Nanobody mutations against a Verrucomicrobiota response regulator receiver protein

The target is a response regulator receiver protein from Verrucomicrobiota.

Target sequence: MTETKTNCSHPVKNSGALIYVVDDEPMLLELATVILEPQGHNIKSFRDPEVALQTYAKANPKPAVLITDYAMHTMNGMELIEQFRRIDPNQKILLVSGTVGEDIFQNAPAKPDHFLAKPYQASELIDVVASLLKQQPR

Starting nanobody, numbered sequentially along the chain: QVQLVETGGGLVQPGGSLKLSCAASGSISQIMLTGWYRQAPGKQRELVATMAINGGTRSEDSVKGRFTISRDNAKNTVYLQMNSLKPEDTAVYYCNAAHKEQINQMYWGQGTQVTVSS

Structure prediction before any mutation:
Amino acid sequence: MTETKTNCSHPVKNSGALIYVVDDEPMLLELATVILEPQGHNIKSFRDPEVALQTYAKANPKPAVLITDYAMHTMNGMELIEQFRRIDPNQKILLVSGTVGEDIFQNAPAKPDHFLAKPYQASELIDVVASLLKQQPR
Amino acid sequence: QVQLVETGGGLVQPGGSLKLSCAASGSISQIMLTGWYRQAPGKQRELVATMAINGGTRSEDSVKGRFTISRDNAKNTVYLQMNSLKPEDTAVYYCNAAHKEQINQMYWGQGTQVTVSS
């Protein structure tokens, strides 16, 4: 049996972040992974917002960015944002929606740091996540 | 625009095999992710398997080891090979695709019936 070593001369990338993605549509979770992992990020996907909350409460470290869809059947994205912000008021959150606009936040007790309307390009998701990661959490 | 047409469904005995095809009109090179869903009578549609633009695949646990997704880029076609079929696999199978320039604008086929019965 012949062993072959793979030579990699490419510079090492070391800027990845832990990102949670919550969406009850599994294809959209897979899409987020396919788009963001090549950027060096580590994606943890959740179909169930309650499972996402339970995992988040125990997580150390917490994700750098949480991405949630608005339209989920038992808990919408705004409700999920409120729950996450009770655990960590400084959590960076991206809300994605195809059915509602930014005006749903007008009286919300907790607002996302950024909103991305569906449909969007893969490059837009990459850029928004990169922008959120550059912002200092406080 | 991309149109998707599924073929290959039919009636099969338990333990049998079927190969579904999803032929795309238009260039598959703009497709970020393709997938197969199924919907059994009275049930919600569920994702079965996916294939990413880079060739990576994923399968639902209930079909892992039995179903394999593959593609032929020259024919703009994605396949679902289904082995060791069970009555629980009876459903209408749909392929879909997500375009990289409008991620949430998915294209769906009309579906093909798979019936597993003795």
């Amino acid at each position: 049996m012949t062993e072959t070593k793979t030579n990699c001369s490419h510079p090492v990338k070391n800027s990845g972040a832990l990102i949670y993605v919550v969406d009850d549509e599994p294809m959209l979770l897979e899409l987020a992974t396919v788009i963001l992992e090549p950027q060096g990020h580590n994606i943890k996907s959740f179909r169930d917002p309650e499972v996402a909350l339970q995992t988040y409460a125990k997580a150390n470290p917490k994700p750098a960015v949480l991405i949630t869809d608005y339209a989920m059947h038992t808990m919408n994205g705004m409700e999920l944002i409120e729950q996450f912000r009770r655990i960590d008021p400084n959590q960076k959150i991206l809300l994605v929606s195809g059915t509602v606009g930014e005006d749903i936040f007008q009286n919300a007790p907790a607002k996302p740091d950024h909103f991305l309307a569906k449909p969007y390009q893969a490059s837009e998701l990459i850029d928004v996540v990169a922008s959120l990661l550059k912002q200092q959490p406080r | 625009q991309v149109q998707l047409v599924e073929t290959g469904g039919g009636l099969v005995q338990p333990g049998g095999s079927l190969k579904l095809s999803c032929a795309a009109s238009g260039s598959i090179s703009q497709i970020m992710l393709t997938g197969w869903y199924r919907q059994a009578p009275g049930k919600q549609r569920e994702l079965v398997a996916t294939m990413a633009i880079n060739g990576g695949t994923r399968s639902e646990d209930s079909v892992k080891g039995r179903f394999t997704i593959s593609r032929d880029n020259a024919k703009n076609t994605v396949y679902l090979q289904m082995n060791s079929l069970k009555p629980e696999d009876t459903a209408v199978y749909y392929c879909n695709a997500a375009h990289k320039e409008q991620i949430n604008q998915m294209y769906w086929g009309q579906g093909t019936q798979v019936t597993v019965s003795s």

All structures and outcomes here come from computed predictions, and no affinity has been measured.

Trial 1 is N96G+I103L, both in the nanobody's CDR3, and the predicted effect is negative. Binder N96 rests against target M27, which glycine can hardly reach, and binder M106 also loses its contact with target L28. Leucine at 103 keeps isoleucine's contacts with target L31, I35, Y120, Q121 and A122, including the backbone hydrogen bond to Y120. Looser packing around target M27 and L28 is the likelier cause, though the mutations are not tested separately.

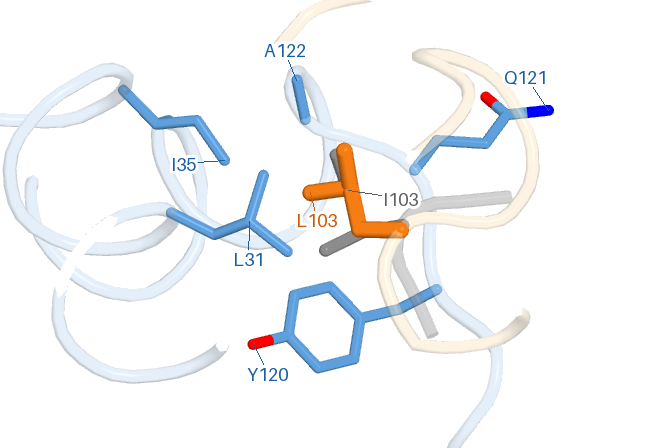
I103L is shown with target L31, I35, Y120, Q121 and A122, with the old side chain in gray, the new one in orange and the target residues in blue. In every panel, a dashed line is a polar contact in that particular model; the text counts only contacts that most of the models share.

Trial 2, E101H in CDR3, is predicted to be harmless, ranking about level with the parent sequence. Glutamate and histidine both only graze target Y120 and Q121, so the negative charge here probably contributes little. The parent sequence stays as it is.

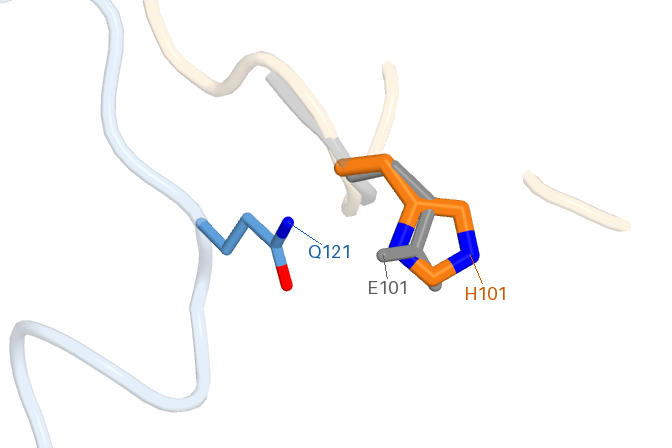
E101H is shown beside target Q121.

Trial 3 combines G35T in CDR1 with I103R and ranks far lower. No reliable complex is predicted, so only the old contacts offer clues. Binder G35 lies at the edge of target M27, where a side chain may not fit. Arginine at 103 would bring a charge against the hydrophobic target residues L31 and I35. Either could be responsible.

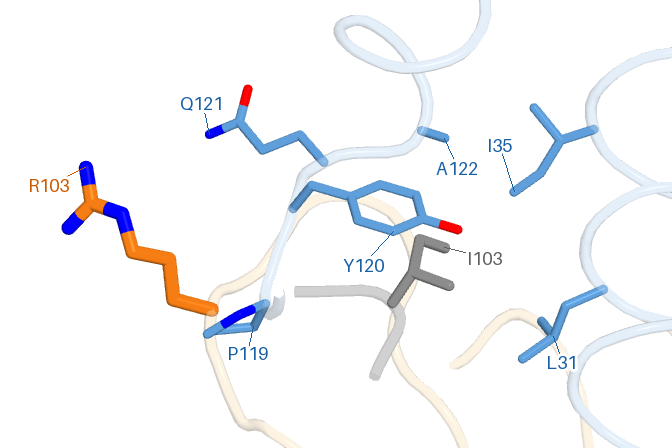
I103R is laid onto the earlier design's pose, with target L31, I35, P119, Y120, Q121 and A122.

In trial 4, L33Q+A98L is predicted to bind much worse, again without a trustworthy binding mode. Binder L33, in CDR1, lies across target M27, E30 and L31 on one helix, and glutamine would make that contact more polar. Binder A98, in CDR3, already touches target L31, so leucine may be too large there.

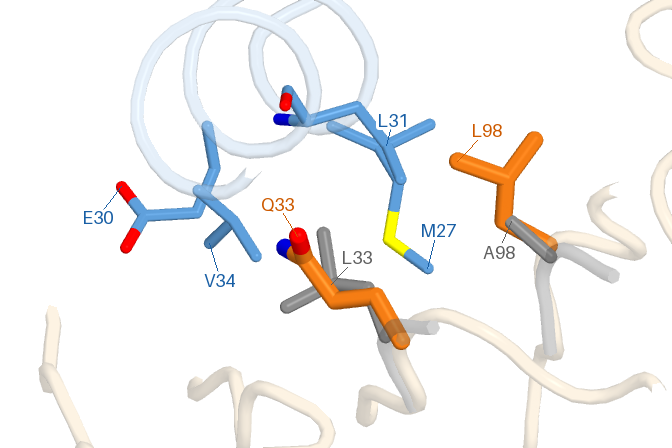
L33Q and A98L are overlaid on the earlier pose, with target M27, E30, L31 and V34.

For trial 5, G35M+T50H, the predicted effect is strongly negative. Binder G35 and the CDR2 residue T50 both skirt target M27, and T50 also comes near target E30. Larger side chains might seem a way to firm up these faint contacts, but the variant has no dependable placement on the target. Crowding is a plausible reason.

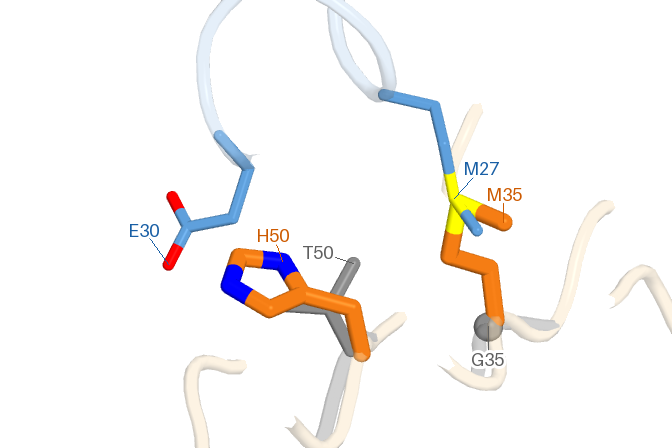
T50H and G35M are placed on the earlier pose, next to target M27 and E30.

Trial 6, R58Y+N104L, ranks lower. In CDR2, binder R58 forms a salt bridge with target E30, whereas tyrosine only leans against it. In CDR3, leucine at 104 keeps asparagine's contacts with target K118 and P119 but trades Y120 for L28. A new salt bridge appears between binder E60 and target R47. It may not make up for the lost one, although N104L could share the blame.

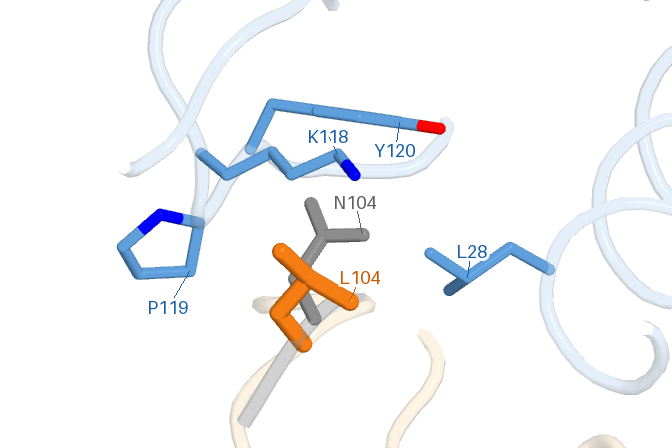
N104L is shown with target L28, K118, P119 and Y120.

Trial 7 makes L33Y+A52N and is predicted to be very harmful. The pose is too uncertain to read new contacts from. Tyrosine is bulkier than the leucine that fits against target M27, E30 and L31, and asparagine puts a polar group where binder A52, in CDR2, meets the nonpolar target V34.

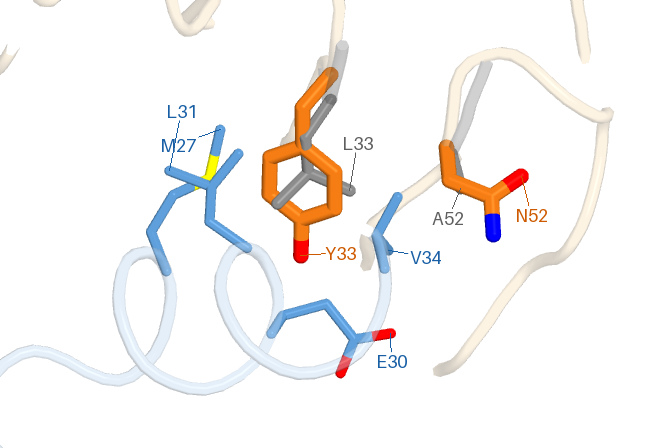
L33Y and A52N are superimposed on the earlier pose, with target M27, E30, L31 and V34.

With L33Q+N96D, trial 8 ranks far below the parent sequence and yields no reliable pose. Both original residues touch target M27. Glutamine removes a hydrophobic partner for that methionine and aspartate sets a charge beside it, either of which could be costly.

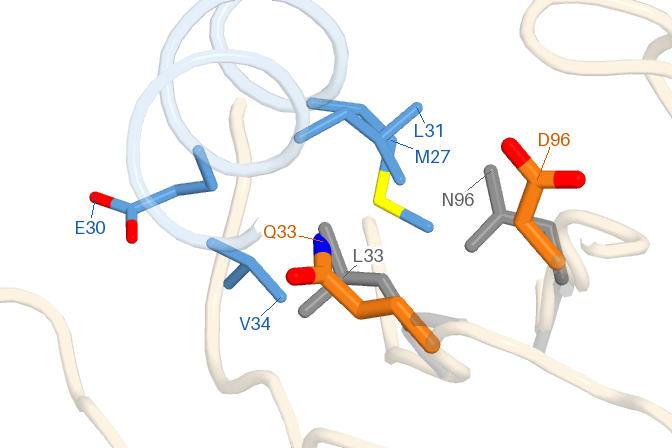
L33Q and N96D are shown with target M27, E30, L31 and V34.

Trial 9, L33F+A97F, is predicted to bind far worse, with no convincing complex. Binder A97, in CDR3, makes only marginal contact with target M27, and a ring there could disturb the nanobody itself. Phenylalanine keeps position 33 hydrophobic, so if that mutation is at fault, size or shape is the likely problem.

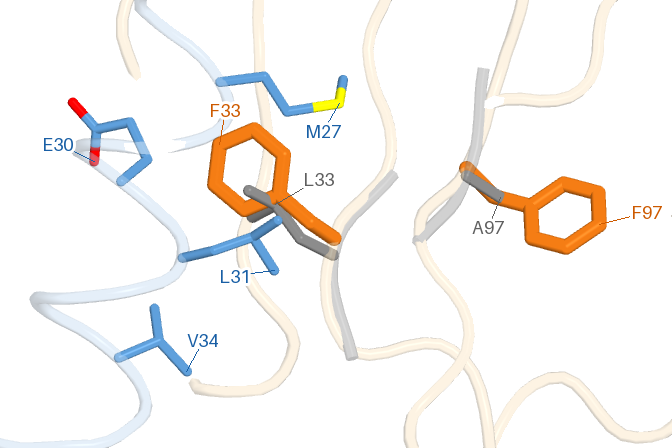
L33F and A97F appear alongside target M27, E30, L31 and V34.

Trial 10 is T50E alone, and the predicted effect is strongly negative. The nanobody no longer settles into a credible pose, and this time a single mutation accounts for it. Binder T50 sits close to target M27 and E30, so glutamate probably adds both unwanted bulk and repulsion from E30. Bulk could also explain the variant with histidine here.

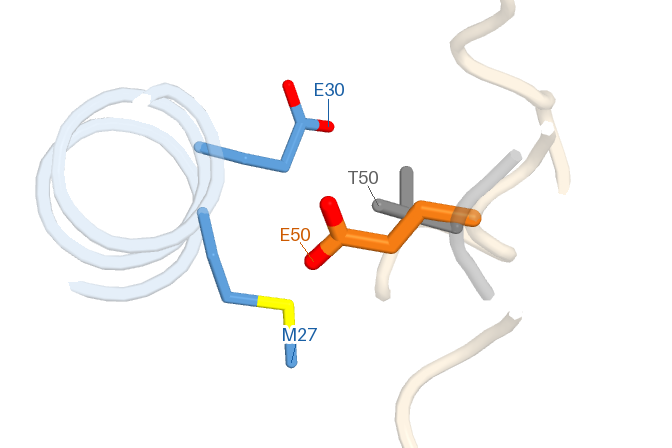
T50E is laid onto the earlier pose, near target M27 and E30.

In trial 11, G35Y+R58Y ranks much lower, and its placement is unreliable. It gives up the arginine that pairs with target E30 and adds a large ring near target M27. R58Y still allowed a modelled complex in trial 6, so suspicion falls on G35Y, in keeping with the other variants that give binder position 35 a side chain.

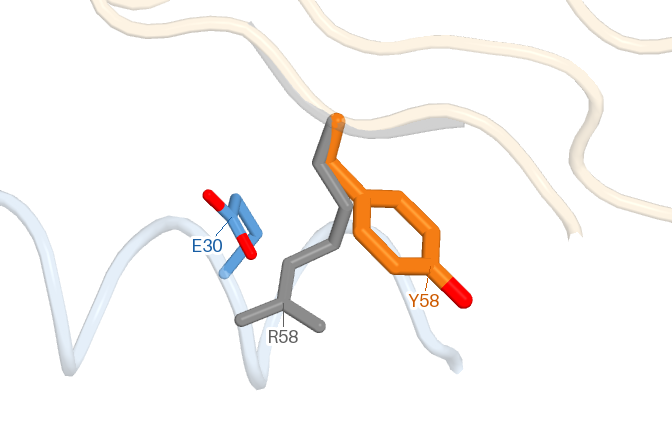
R58Y is overlaid on the earlier pose, beside target E30.

Trial 12, L33Y+Q102F, is predicted to be very harmful and also lacks a dependable pose. Binder Q102, in CDR3, only brushes target P119 and Y120, while L33 is central to the helix contact. Every variant replacing L33 has fared badly, which suggests leucine suits the site, though each carries a second mutation.

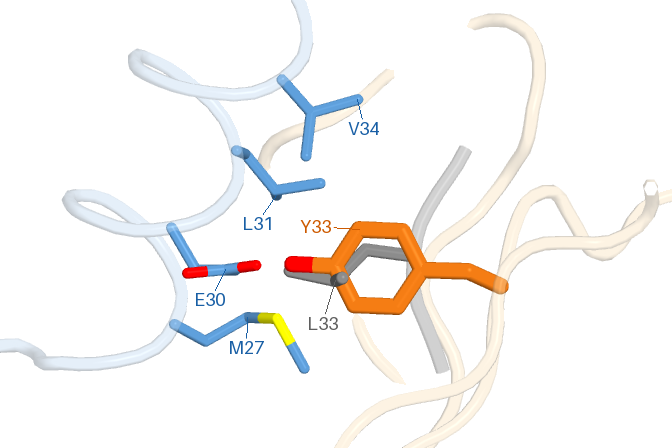
L33Y is shown with target M27, E30, L31 and V34.

Trial 13, M32L in CDR1, is predicted to be helpful. Methionine contacts target L31 and V34, while leucine keeps L31 and reaches I35 instead of V34. The branched, less flexible side chain probably fits this hydrophobic stretch of helix better. This variant becomes the parent sequence.

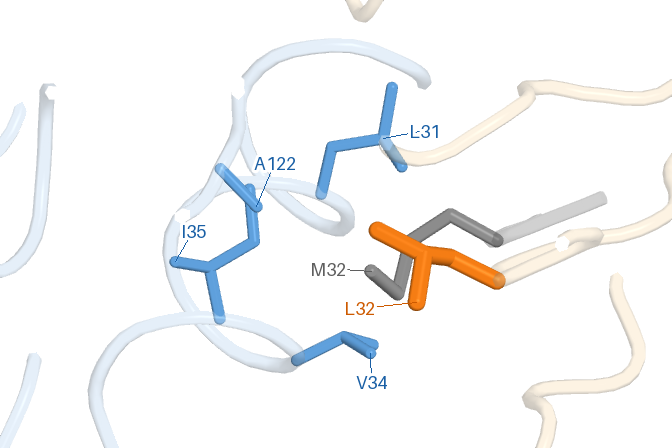
M32L is shown with target L31, V34, I35 and A122.

Trial 14 adds K100E+I103V and is predicted to bind better. Binder position 100, in CDR3, keeps its backbone-to-backbone hydrogen bond with target A122, and the contacts reveal no reason to prefer the reversed charge. Valine at 103 retains the contacts with target I35, Y120, Q121 and A122 and the backbone bond to Y120. It also touches target L31, which isoleucine no longer does in the M32L design. That may help, but neither mutation is isolated, and both enter the parent sequence.

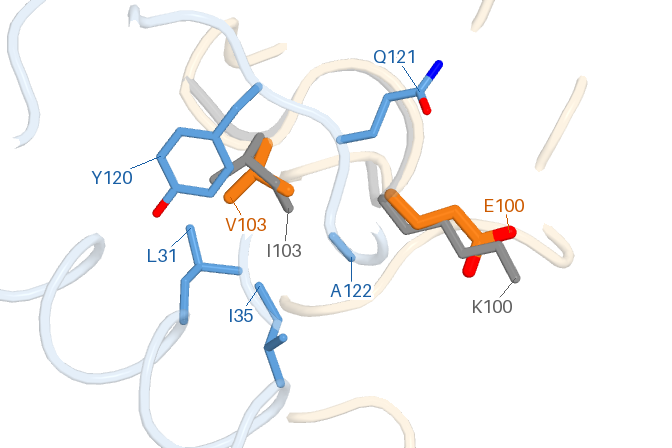
I103V and K100E are shown with target L31, I35, Y120, Q121 and A122.

Trial 15, A52M+A98T, ranks far lower. Methionine at 52 turns a by now faint contact with target V34 into real packing, and threonine at 98 still touches target L31. Binder M106 gains target E25, while binder N96 loses target M27. These shifts do not clearly explain so large a drop, though the larger residues may push the nanobody slightly out of place. Neither mutation is kept.

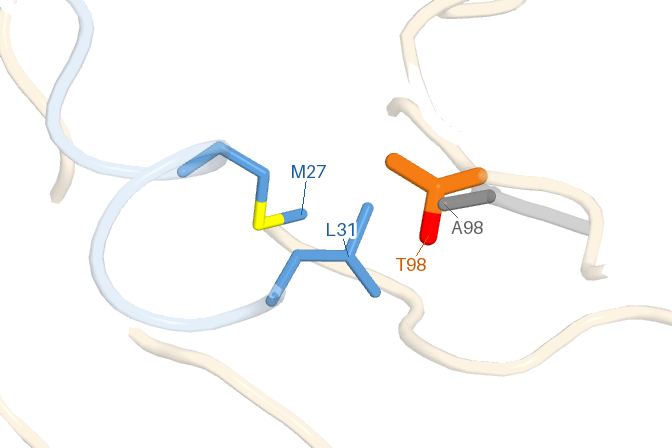
A98T is shown with target M27 and L31.

For trial 16, V103L+N104G, the predicted effect is positive. Leucine at 103 keeps target L31, Y120 and A122 and the backbone bond to Y120, but lets go of I35 and Q121. Binder N104 lies along target K118, P119 and Y120 and hydrogen bonds to the Y120 backbone, whereas glycine bonds to K118 through its own backbone. Binder Q105 now packs against target K118, and binder Y37 and M106 against target E25. Glycine may let CDR3 settle closer, although the credit cannot be divided. Both mutations are carried forward.

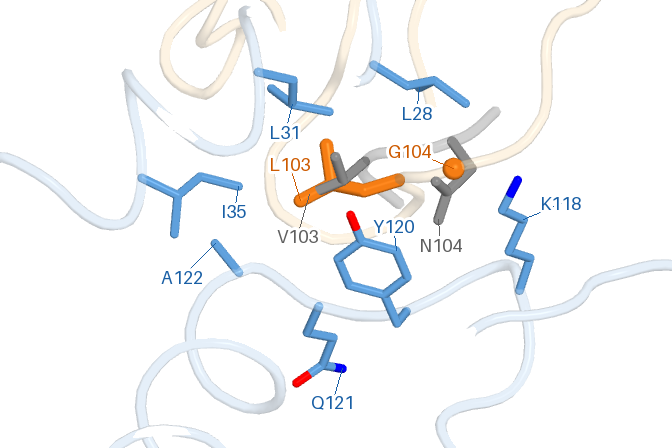
V103L and N104G are shown with target L28, L31, I35, K118, Y120, Q121 and A122.

This variant is the best overall. It differs from the start by M32L+K100E+I103L+N104G, is predicted to bind far better and has a confidently modelled interface.

Final nanobody: QVQLVETGGGLVQPGGSLKLSCAASGSISQILLTGWYRQAPGKQRELVATMAINGGTRSEDSVKGRFTISRDNAKNTVYLQMNSLKPEDTAVYYCNAAHEEQLGQMYWGQGTQVTVSS

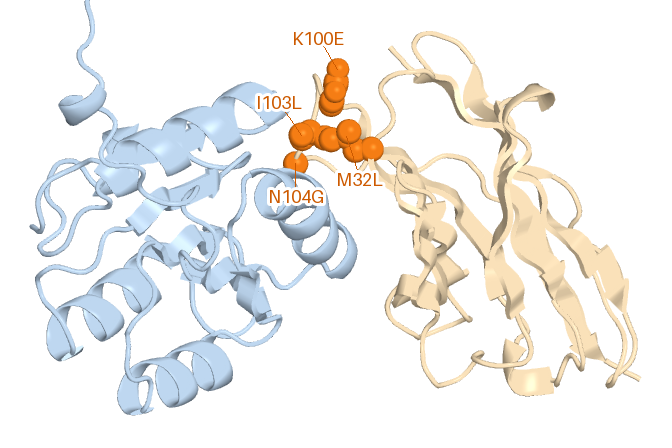
The final complex has the target in pale blue, the binder in pale orange and the side chains that differ from the start as orange spheres.

For this target, the predictions favor aliphatic side chains against the helical patch of M27, L28, L31 and I35: leucine at binder positions 32 and 33, leucine or valine at 103, and methionine at 106, with N96 retained beside target M27. The acidic edge suits polar partners, with binder Y37 hydrogen bonding to target E25, and binder T50 and R58 pairing with target E30. Along target K118 to A122, the hydrogen bonds rely largely on backbone atoms and involve binder E100, L103, G104 and Q105.

The predictions disfavor glutamate at binder position 50. With less certainty, since these mutations come in pairs, they also argue against enlarging binder G35, T50, A52, A97 or A98, putting polar or aromatic residues at 33, placing a charge at 96 or 103, and giving up the R58 salt bridge.